# Fitting a Minibinder to a Bacteroidota Sigma Factor Sensor

A surface rich in arginine and lysine poses a double problem: these side chains end in positive charges, but their long stems are hydrocarbon. This site on the sensor of ECF-type sigma factor from Bacteroidota mixes them with nonpolar residues and a few aspartates, mostly on helices. All structures and binding effects here are inferred by computation rather than observed.

Target sequence: MKTLRIYTLFFALISLAFSAQAQGRRGGQRGEKIDAARTAFLTDKMKLTPEQAQKFWPLYNEFDAKRKELRQKGRPFKGQNLETLSDAQIKDQMTLMFDNRQKELNLDKEYADKFQKVISVRQLAAMYKGEREFTKALLQKLNESKVGPAED

Starting 65-residue minibinder: MEEEFVELLLDVAEYITDHPSPDDPELVSIFRSLIEEILEEYPESFSPEEKEYLKDVLKEFKSSQ

Backbone model:
């Protein structure tokens, strides 16, 4: 009974994702599950009031989207064989890397100021620490899961 | 290897590459060890594209550290 419902839900989700033409398990919906878990984790760690959460999360999502874009654009030599690049192409890639690292730092400083208009500096420190703790929790869950669930 | 675990591994890999990498050498070491172990033990659980992606993730963290 429970197993049949799970397969029905699974097939429905697969059908909805079919038009996305994602490469198997790497569909765009994957990031949404982790992002939701992070939201719940950080809301608790920061001890956000409901009013603070309503103002904070739109800002955080804006920040996070910009941060992701800079990280994706700033990766030097991605998918490239260094031996096939000219010196000029290498210089261009290094310049891009440094420019995007500087933009990431500037973004962090800008949004630290914006966040403090909505939350306390103590809550902001909890956000930074909580992002690291969330990453640790993900890795712990992955490590516990590699043997397979014995029984939860 | 179960489908749910493969999805979790790929989700975590995507998350870590797209968000602030921790400066914590312990977290980086744990993540790299998990990927290396799984690719060696269960290579048939991954498509060639997924294997190449995970190998690129390993290179990024090895050269960054």
């Amino acid at each position: 009974m429970k197993t049949l419902r799970i397969y029905t839900l699974f097939f429905a989700l697969i059908s909805l994702a079919f038009s996305a033409q994602a490469q198997g398990r790497r569909g765009g919906q994957r990031g949404e599950k982790i992002d939701a878990a992070r939201t719940a984790f950080l809301t608790d760690k920061m001890k956000l009031t409901p009013e603070q959460a309503q103002k904070f999360w739109p800002l955080y999502n804006e920040f996070d989207a910009k941060r992701k874009e800079l990280r994706q654009k700033g990766r030097p030599f991605k998918g490239q064989n260094l031996e096939t690049l000219s010196d000029a192409q290498i210089k261009d890639q290094m310049t891009l890397m440094f420019d995007n690292r500087q933009k990431e730092l500037n973004l962090d400083k800008e949004y630290a100021d914006k966040f403090q208009k909505v939350i306390s500096v103590r809550q902001l420190a909890a956000m930074y620490k909580g992002e690291r703790e969330f990453t640790k929790a993900l890795l712990q869950k992955l490590n516990e899961s590699k043997v397979g669930p014995a029984e939860d | 290897m179960e489908e749910e675990f493969v999805e979790l591994l790929l989700d975590v890999a995507e998350y870590i590459t797209d968000h602030p990498s921790p400066d914590d050498p312990e977290l980086v070491s744990i993540f790299r060890s998990l990927i290396e172990e799984i690719l060696e033990e269960y290579p048939e659980s991954f498509s060639p594209e997924e294997k190449e992606y995970l190998k690129d993730v390993l290179k990024e963290f090895k050269s960054s550290q």

In the binder's first helix, Y15 lies against target I34, R38, F134 and L138, while F5, L8, L9 and V12 gather around target L142. Binder H19 hydrogen-bonds to target R38 and D64. The second helix covers target L139, and the third reaches target R25, R26 and R75. Each step mutates the parent sequence, meaning the best design so far.

Step 1. Once E50D is made, the binder is predicted to grip the target about as tightly as the parent sequence does. The shorter acid in the third helix loses the salt bridge to target R25, suggesting that this pairing is dispensable. Elsewhere, binder M1 gains contact with target P149. The mutation is not kept.

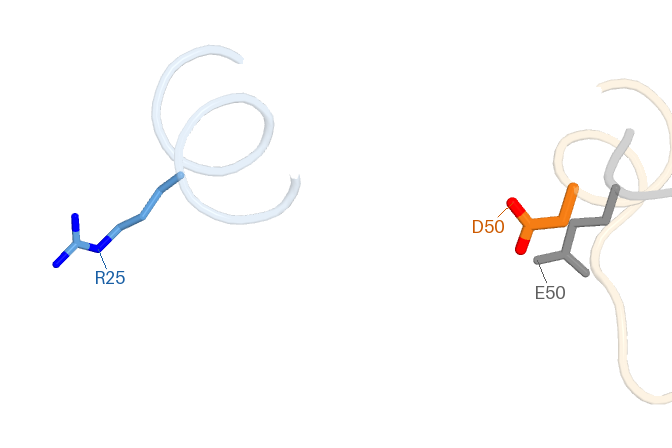
E50D near target R25, with the old side chain in gray, the new one in orange and the target's residues in blue. Only one of the repeated predictions is pictured each time, with dashes for its possible hydrogen bonds; only those that persist from model to model count as bonds in the text.

Step 2. Consider V6D+D11Q+H19Q, which is predicted to hurt binding severely. In the parent, V6 only grazes target R25, D11 pairs with target R30, and H19 bonds to target R38 and D64. The variant cannot be placed reliably on the target. Disturbed polar contacts may be responsible, but the three effects cannot be separated, and the parent stands.

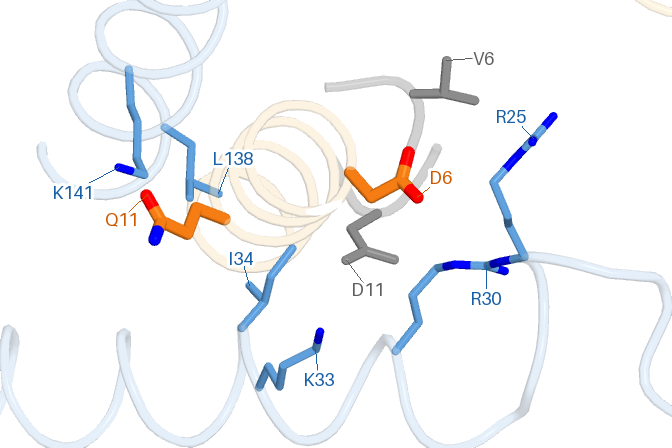
D11Q and V6D laid onto the parent's pose, near target R25, R30, K33 and I34.

Step 3. The E3V variant is expected to bind on par with the parent sequence. Valine cannot maintain the salt bridge from the start of the first helix to target R25, so this link also appears to contribute little. E3 stays.

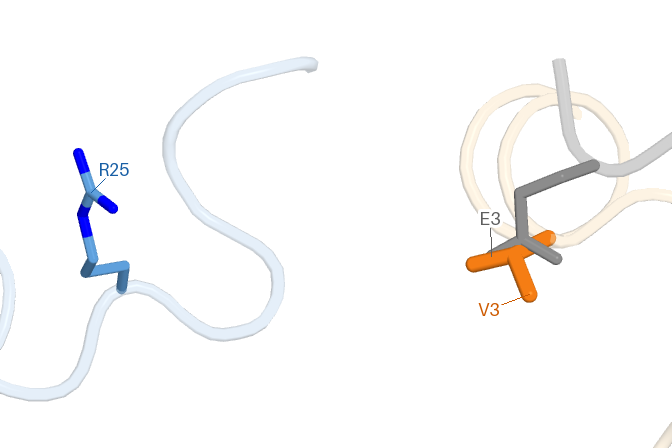
E3V beside target R25.

Step 4. Should E14L+Y15Q+E50H be made, predicted recognition of the target deteriorates sharply, and no dependable pose emerges. Binder E14 has no lasting partner in the parent, and E50 pairs with target R25. Removing the Y15 ring from target I34, R38, F134 and L138 plausibly costs much nonpolar contact, although this step does not isolate it. All three mutations are discarded.

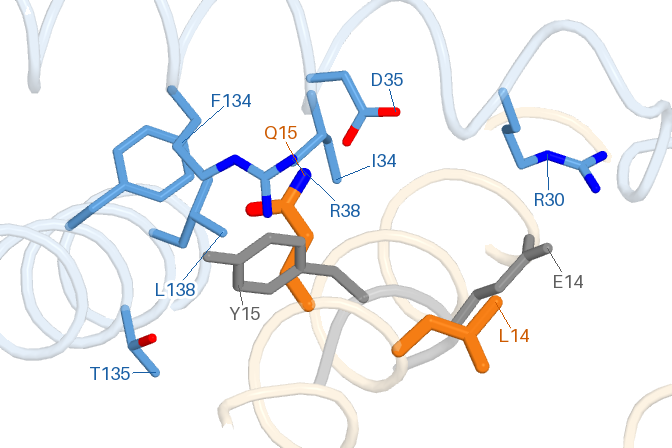
Y15Q and E14L laid onto the parent's pose, near target R30, I34, R38, F134 and L138.

Step 5. L27S has no appreciable effect on predicted binding. Leucine in the second helix rests on target K136 and L139, which the small, polar serine scarcely reaches. Binder L9 also leaves target L142. This packing seems expendable here, but the parent is retained.

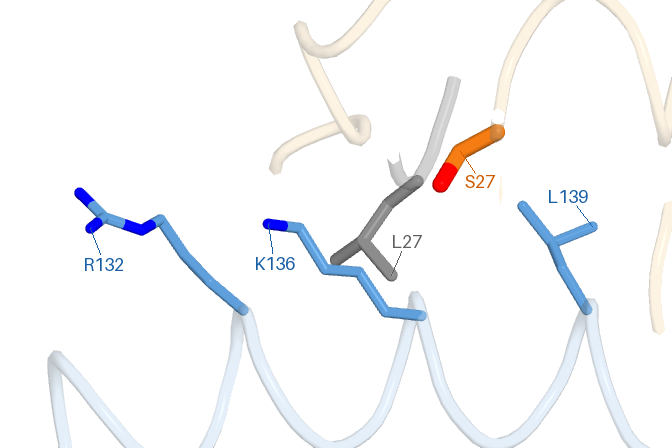
L27S with target R132, K136 and L139.

Step 6. Once E50A is made, the binder is predicted to hold the target more loosely, and its placement becomes uncertain. Losing the bridge to target R25 is an incomplete explanation, because E50D loses it harmlessly. Aspartate does preserve negative charge, which may help near so basic a surface even without a fixed partner. E50 stays.

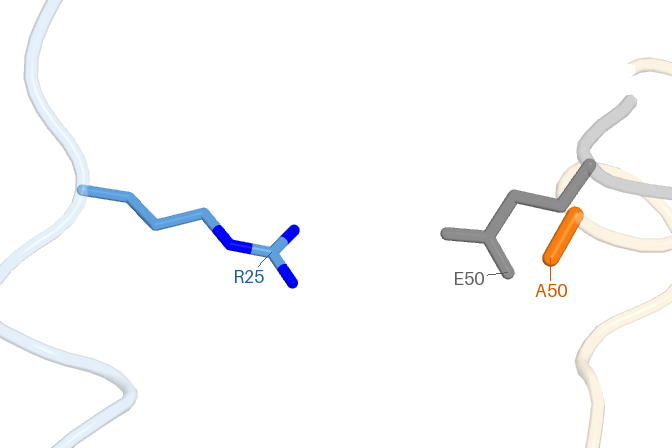
E50A beside target R25.

Step 7. Take Y53Q, which is computed to hurt binding. Tyrosine in the third helix lies against target R26, whereas the variant has no trustworthy pose. An aromatic ring offers arginine a broad face that glutamine probably cannot replace. The parent is unchanged.

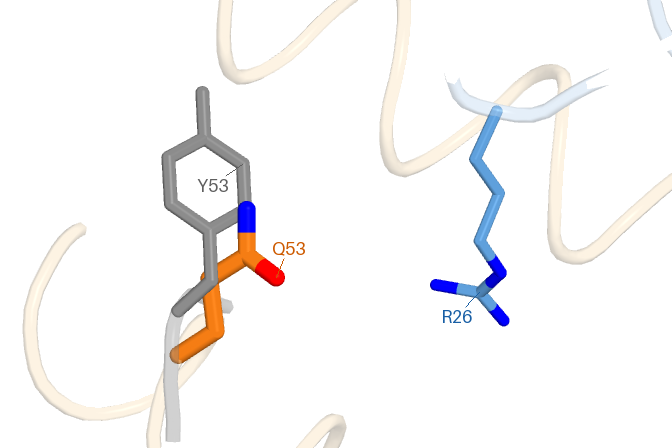
Y53Q beside target R26.

Step 8. The S21W variant is expected to match the parent sequence in binding. Serine in the loop after the first helix only brushes target R71, and tryptophan does no more, so the added bulk apparently finds nothing to fill. Binder E14 gains contact with target R30, to no evident benefit. S21 stays.

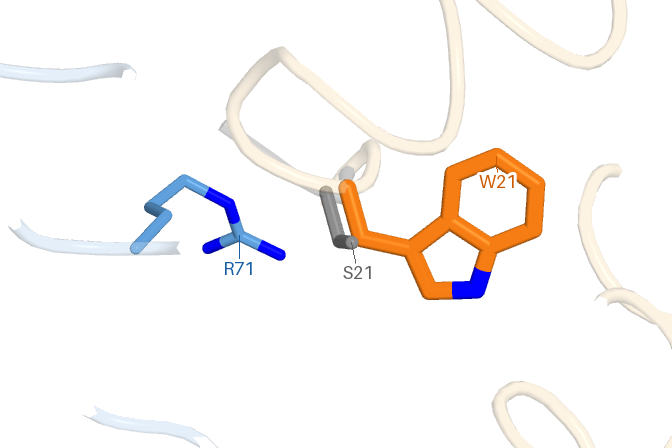
S21W beside target R71.

Step 9. Should E60H be made, predicted recognition continues essentially unaltered. Glutamate in the third helix both leans on target R75 and forms a salt bridge with it. Histidine keeps only the packing, which suggests that the charge is optional here. The mutation is set aside.

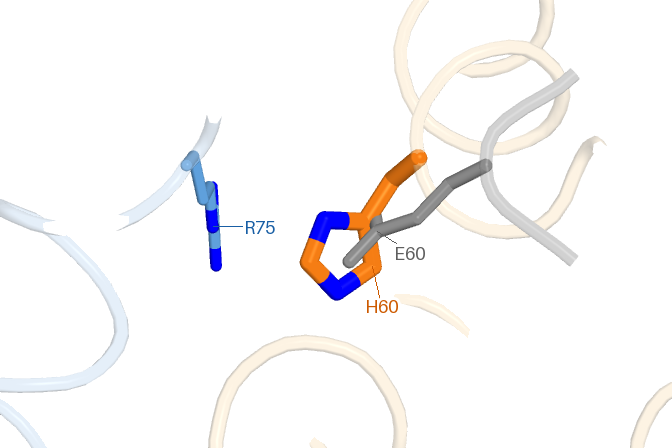
E60H beside target R75.

Step 10. D11E+L27Q+Y53V weakens predicted binding and leaves the pose unresolved. It lengthens the acid that meets target R30, puts an amide in place of the leucine on target K136 and L139, and removes the ring from target R26. The ring's loss echoes step 7, but any of the three could contribute. None is kept.

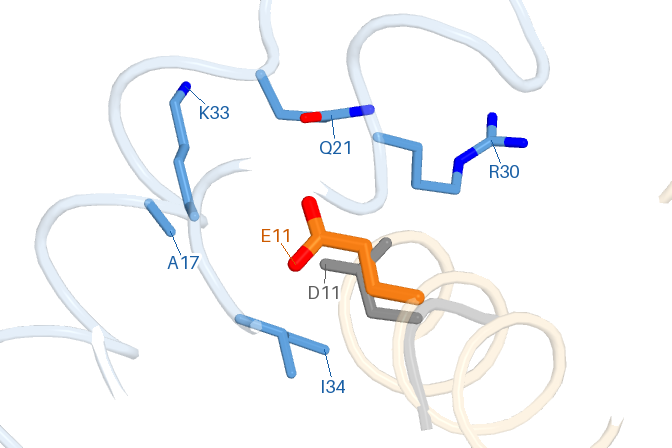
D11E with target R30, K33 and I34.

Step 11. Once P20L is made, the binder is predicted to grip the target far more tightly. Proline, just past the first helix, rests on target R67; leucine instead makes a backbone hydrogen bond to target R71, as binder D18 now does too. Binder E7 and E26 gain salt bridges to target R26 and R132, respectively, while some packing on target T135 and L139 is lost. Proline restricts the backbone, so replacing it may let this turn settle around target R71. The variant becomes the parent sequence.

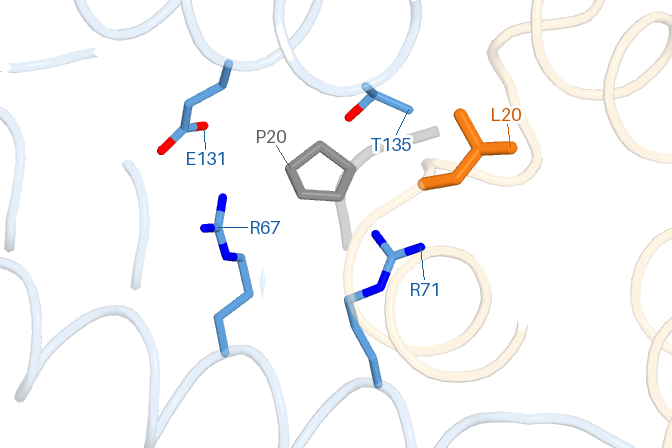
P20L with target R67, R71, E131 and T135.

Step 12. Consider T17V, which leaves predicted binding much the same. Near the end of the first helix, a backbone hydrogen bond to target R75 gives way to packing on that residue, and binder E7 loses its bridge to target R26. The similarly shaped valine seems a fair exchange, but T17 stays.

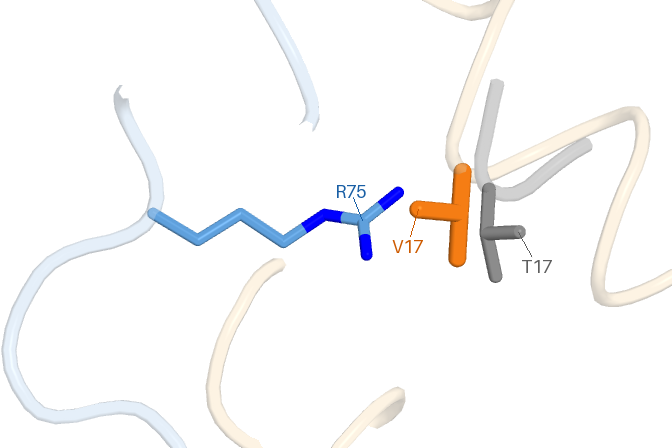
T17V beside target R75.

Step 13. The P22W variant is expected to bind more weakly than the parent sequence. This loop proline only skims target R71, whereas tryptophan reaches target M97 and R101. However, binder D18 loses its backbone bond to target R71 and its salt bridge to target R75, and binder E7 parts from target R26. The new contacts probably displace more valuable ones, and P22 is retained.

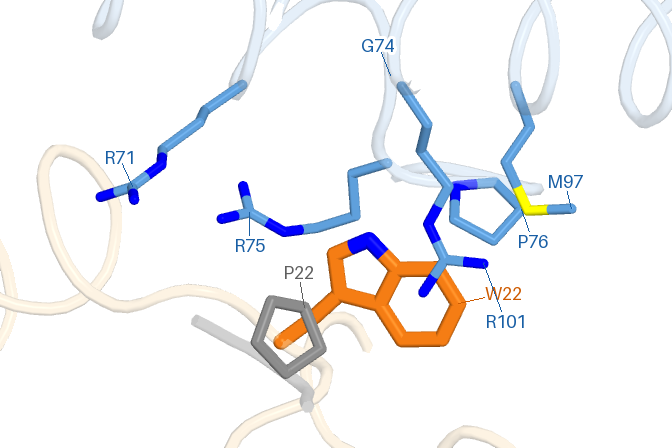
P22W with target R71, R75, M97 and R101.

Step 14. Should L8F be made, predicted recognition improves. Leucine in the first helix contacts target L142, and phenylalanine extends that contact to target L138 and K141. The larger ring plausibly suits this patch of leucines and a lysine stem. The gain comes despite lost salt bridges from binder E7 and D11 to target R26 and R30. L8F joins P20L in the parent sequence.

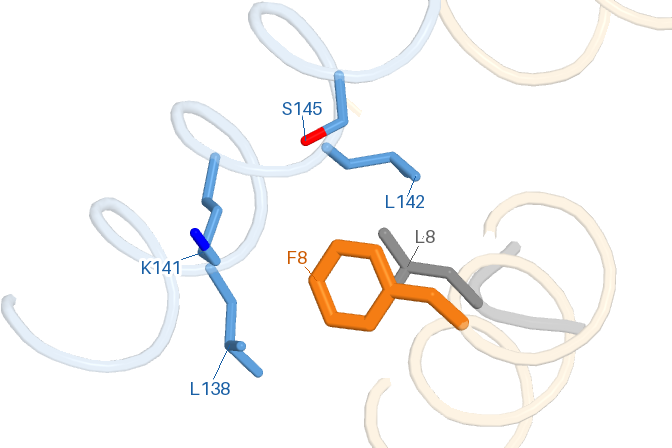
L8F with target L138, K141, L142 and S145.

Step 15. M1W weakens predicted binding. The terminal methionine has no stable partner, while tryptophan hydrogen-bonds to the backbone of target S145 and lies against target K146, G148 and P149. Binder D11 even regains its bridge to target R30. These contacts do not explain the decline, and the mutation is dropped.

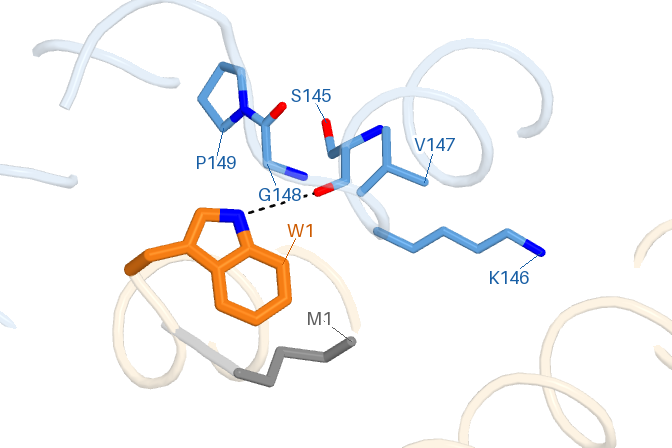
M1W with target S145, K146, G148 and P149, the old binder laid onto the new pose.

Step 16. Once Y15D+S21T+E41V is made, the predicted grip is far looser and the binder shifts position. Tyrosine's contacts with target I34, R38, F134 and L138 give way to an aspartate salt bridge with target R71. Binder T21 merely grazes target R132, and binder position 41 has no steady contact before or after. As in step 4, losing the ring is the likeliest cause, though it is not tested alone. The parent stands.

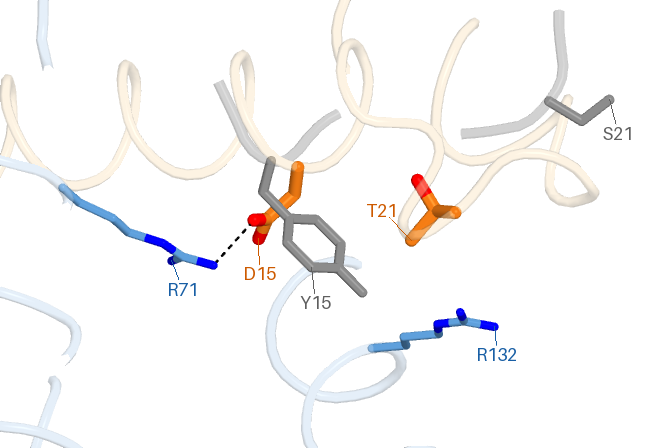
Y15D and S21T with target R71 and R132, the old binder laid onto the new pose.

Step 17. Take H19D, which is computed to hurt binding. Histidine hydrogen-bonds to target R38 and D64. Aspartate forms salt bridges with target R38 and K68 and a backbone bond to target R71, but sits close to target D35 and D64. Repulsion from these acids may outweigh the gains. Binder L20 and E26 also lose their respective links to target R71 and K136. The mutation is rejected.

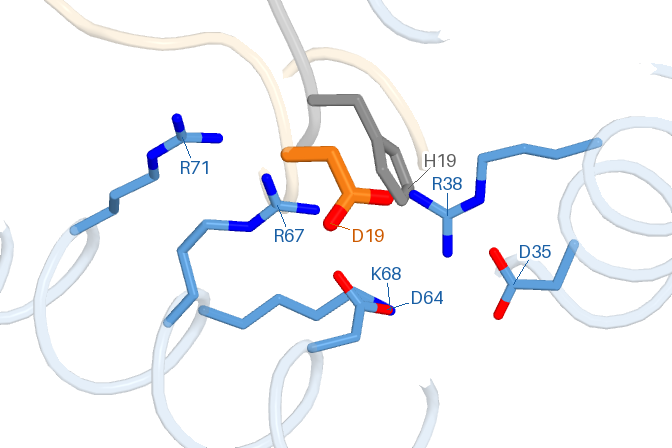
H19D among target D35, R38, D64, K68 and R71.

Step 18. The H19T+S45A+E60D variant is expected to bind more strongly than the parent sequence. Threonine trades histidine's bonds to target R38 and D64 for packing on target R67 and a backbone bond to target R71. Binder loop position 45 has no steady target contact either way, and D60 preserves the packing and salt bridge with target R75. Contacts change most at binder position 19, but the credit belongs to the set, and all three mutations are kept.

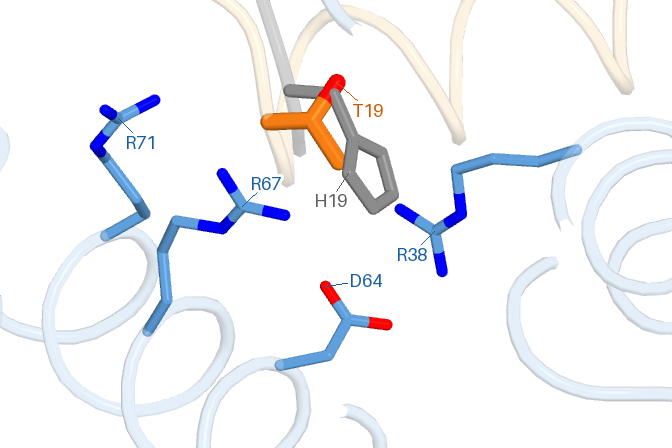
H19T with target R38, D64, R67 and R71.

The best design overall carries L8F+H19T+P20L+S45A+E60D. Its interface is modelled with confidence, and it is predicted to bind far better than the starting design.

Final sequence: MEEEFVEFLLDVAEYITDTLSPDDPELVSIFRSLIEEILEEYPEAFSPEEKEYLKDVLKDFKSSQ

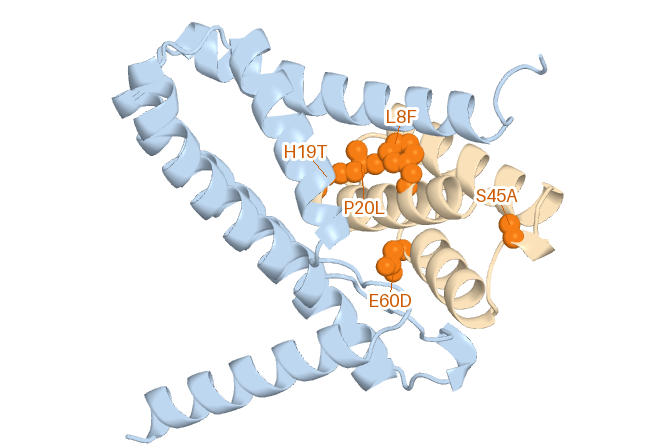
The final complex, with the target in pale blue, the binder in pale orange and side chains that differ from the start as orange spheres.

The predictions favor a nonpolar core bordered by acids. On the first helix, aromatic Y15 covers target I34, R38, F134 and L138, and phenylalanine is preferred to leucine at binder position 8, joining F5 and L9 on target L142. Binder I16, I30, F31 and L34 surround target L139, and an aromatic ring at binder position 53 appears to suit target R26. Binder D24, E26, E37 and D60 supply acids for target R132, K136, K146 and R75. Several individual salt bridges seem dispensable, although an acid at binder position 50 looks worth keeping.

At the end of the first helix, the predictions favor backbone hydrogen bonds to target R71, with leucine rather than proline at binder position 20 and, in the combination tested, neutral threonine at 19. They disfavor aspartate at 19, beside the target's own acids, as well as variants lacking the ring at 15 or 53. They also disfavor tryptophan at binder positions 1 and 22, where new contacts come with weaker predicted binding.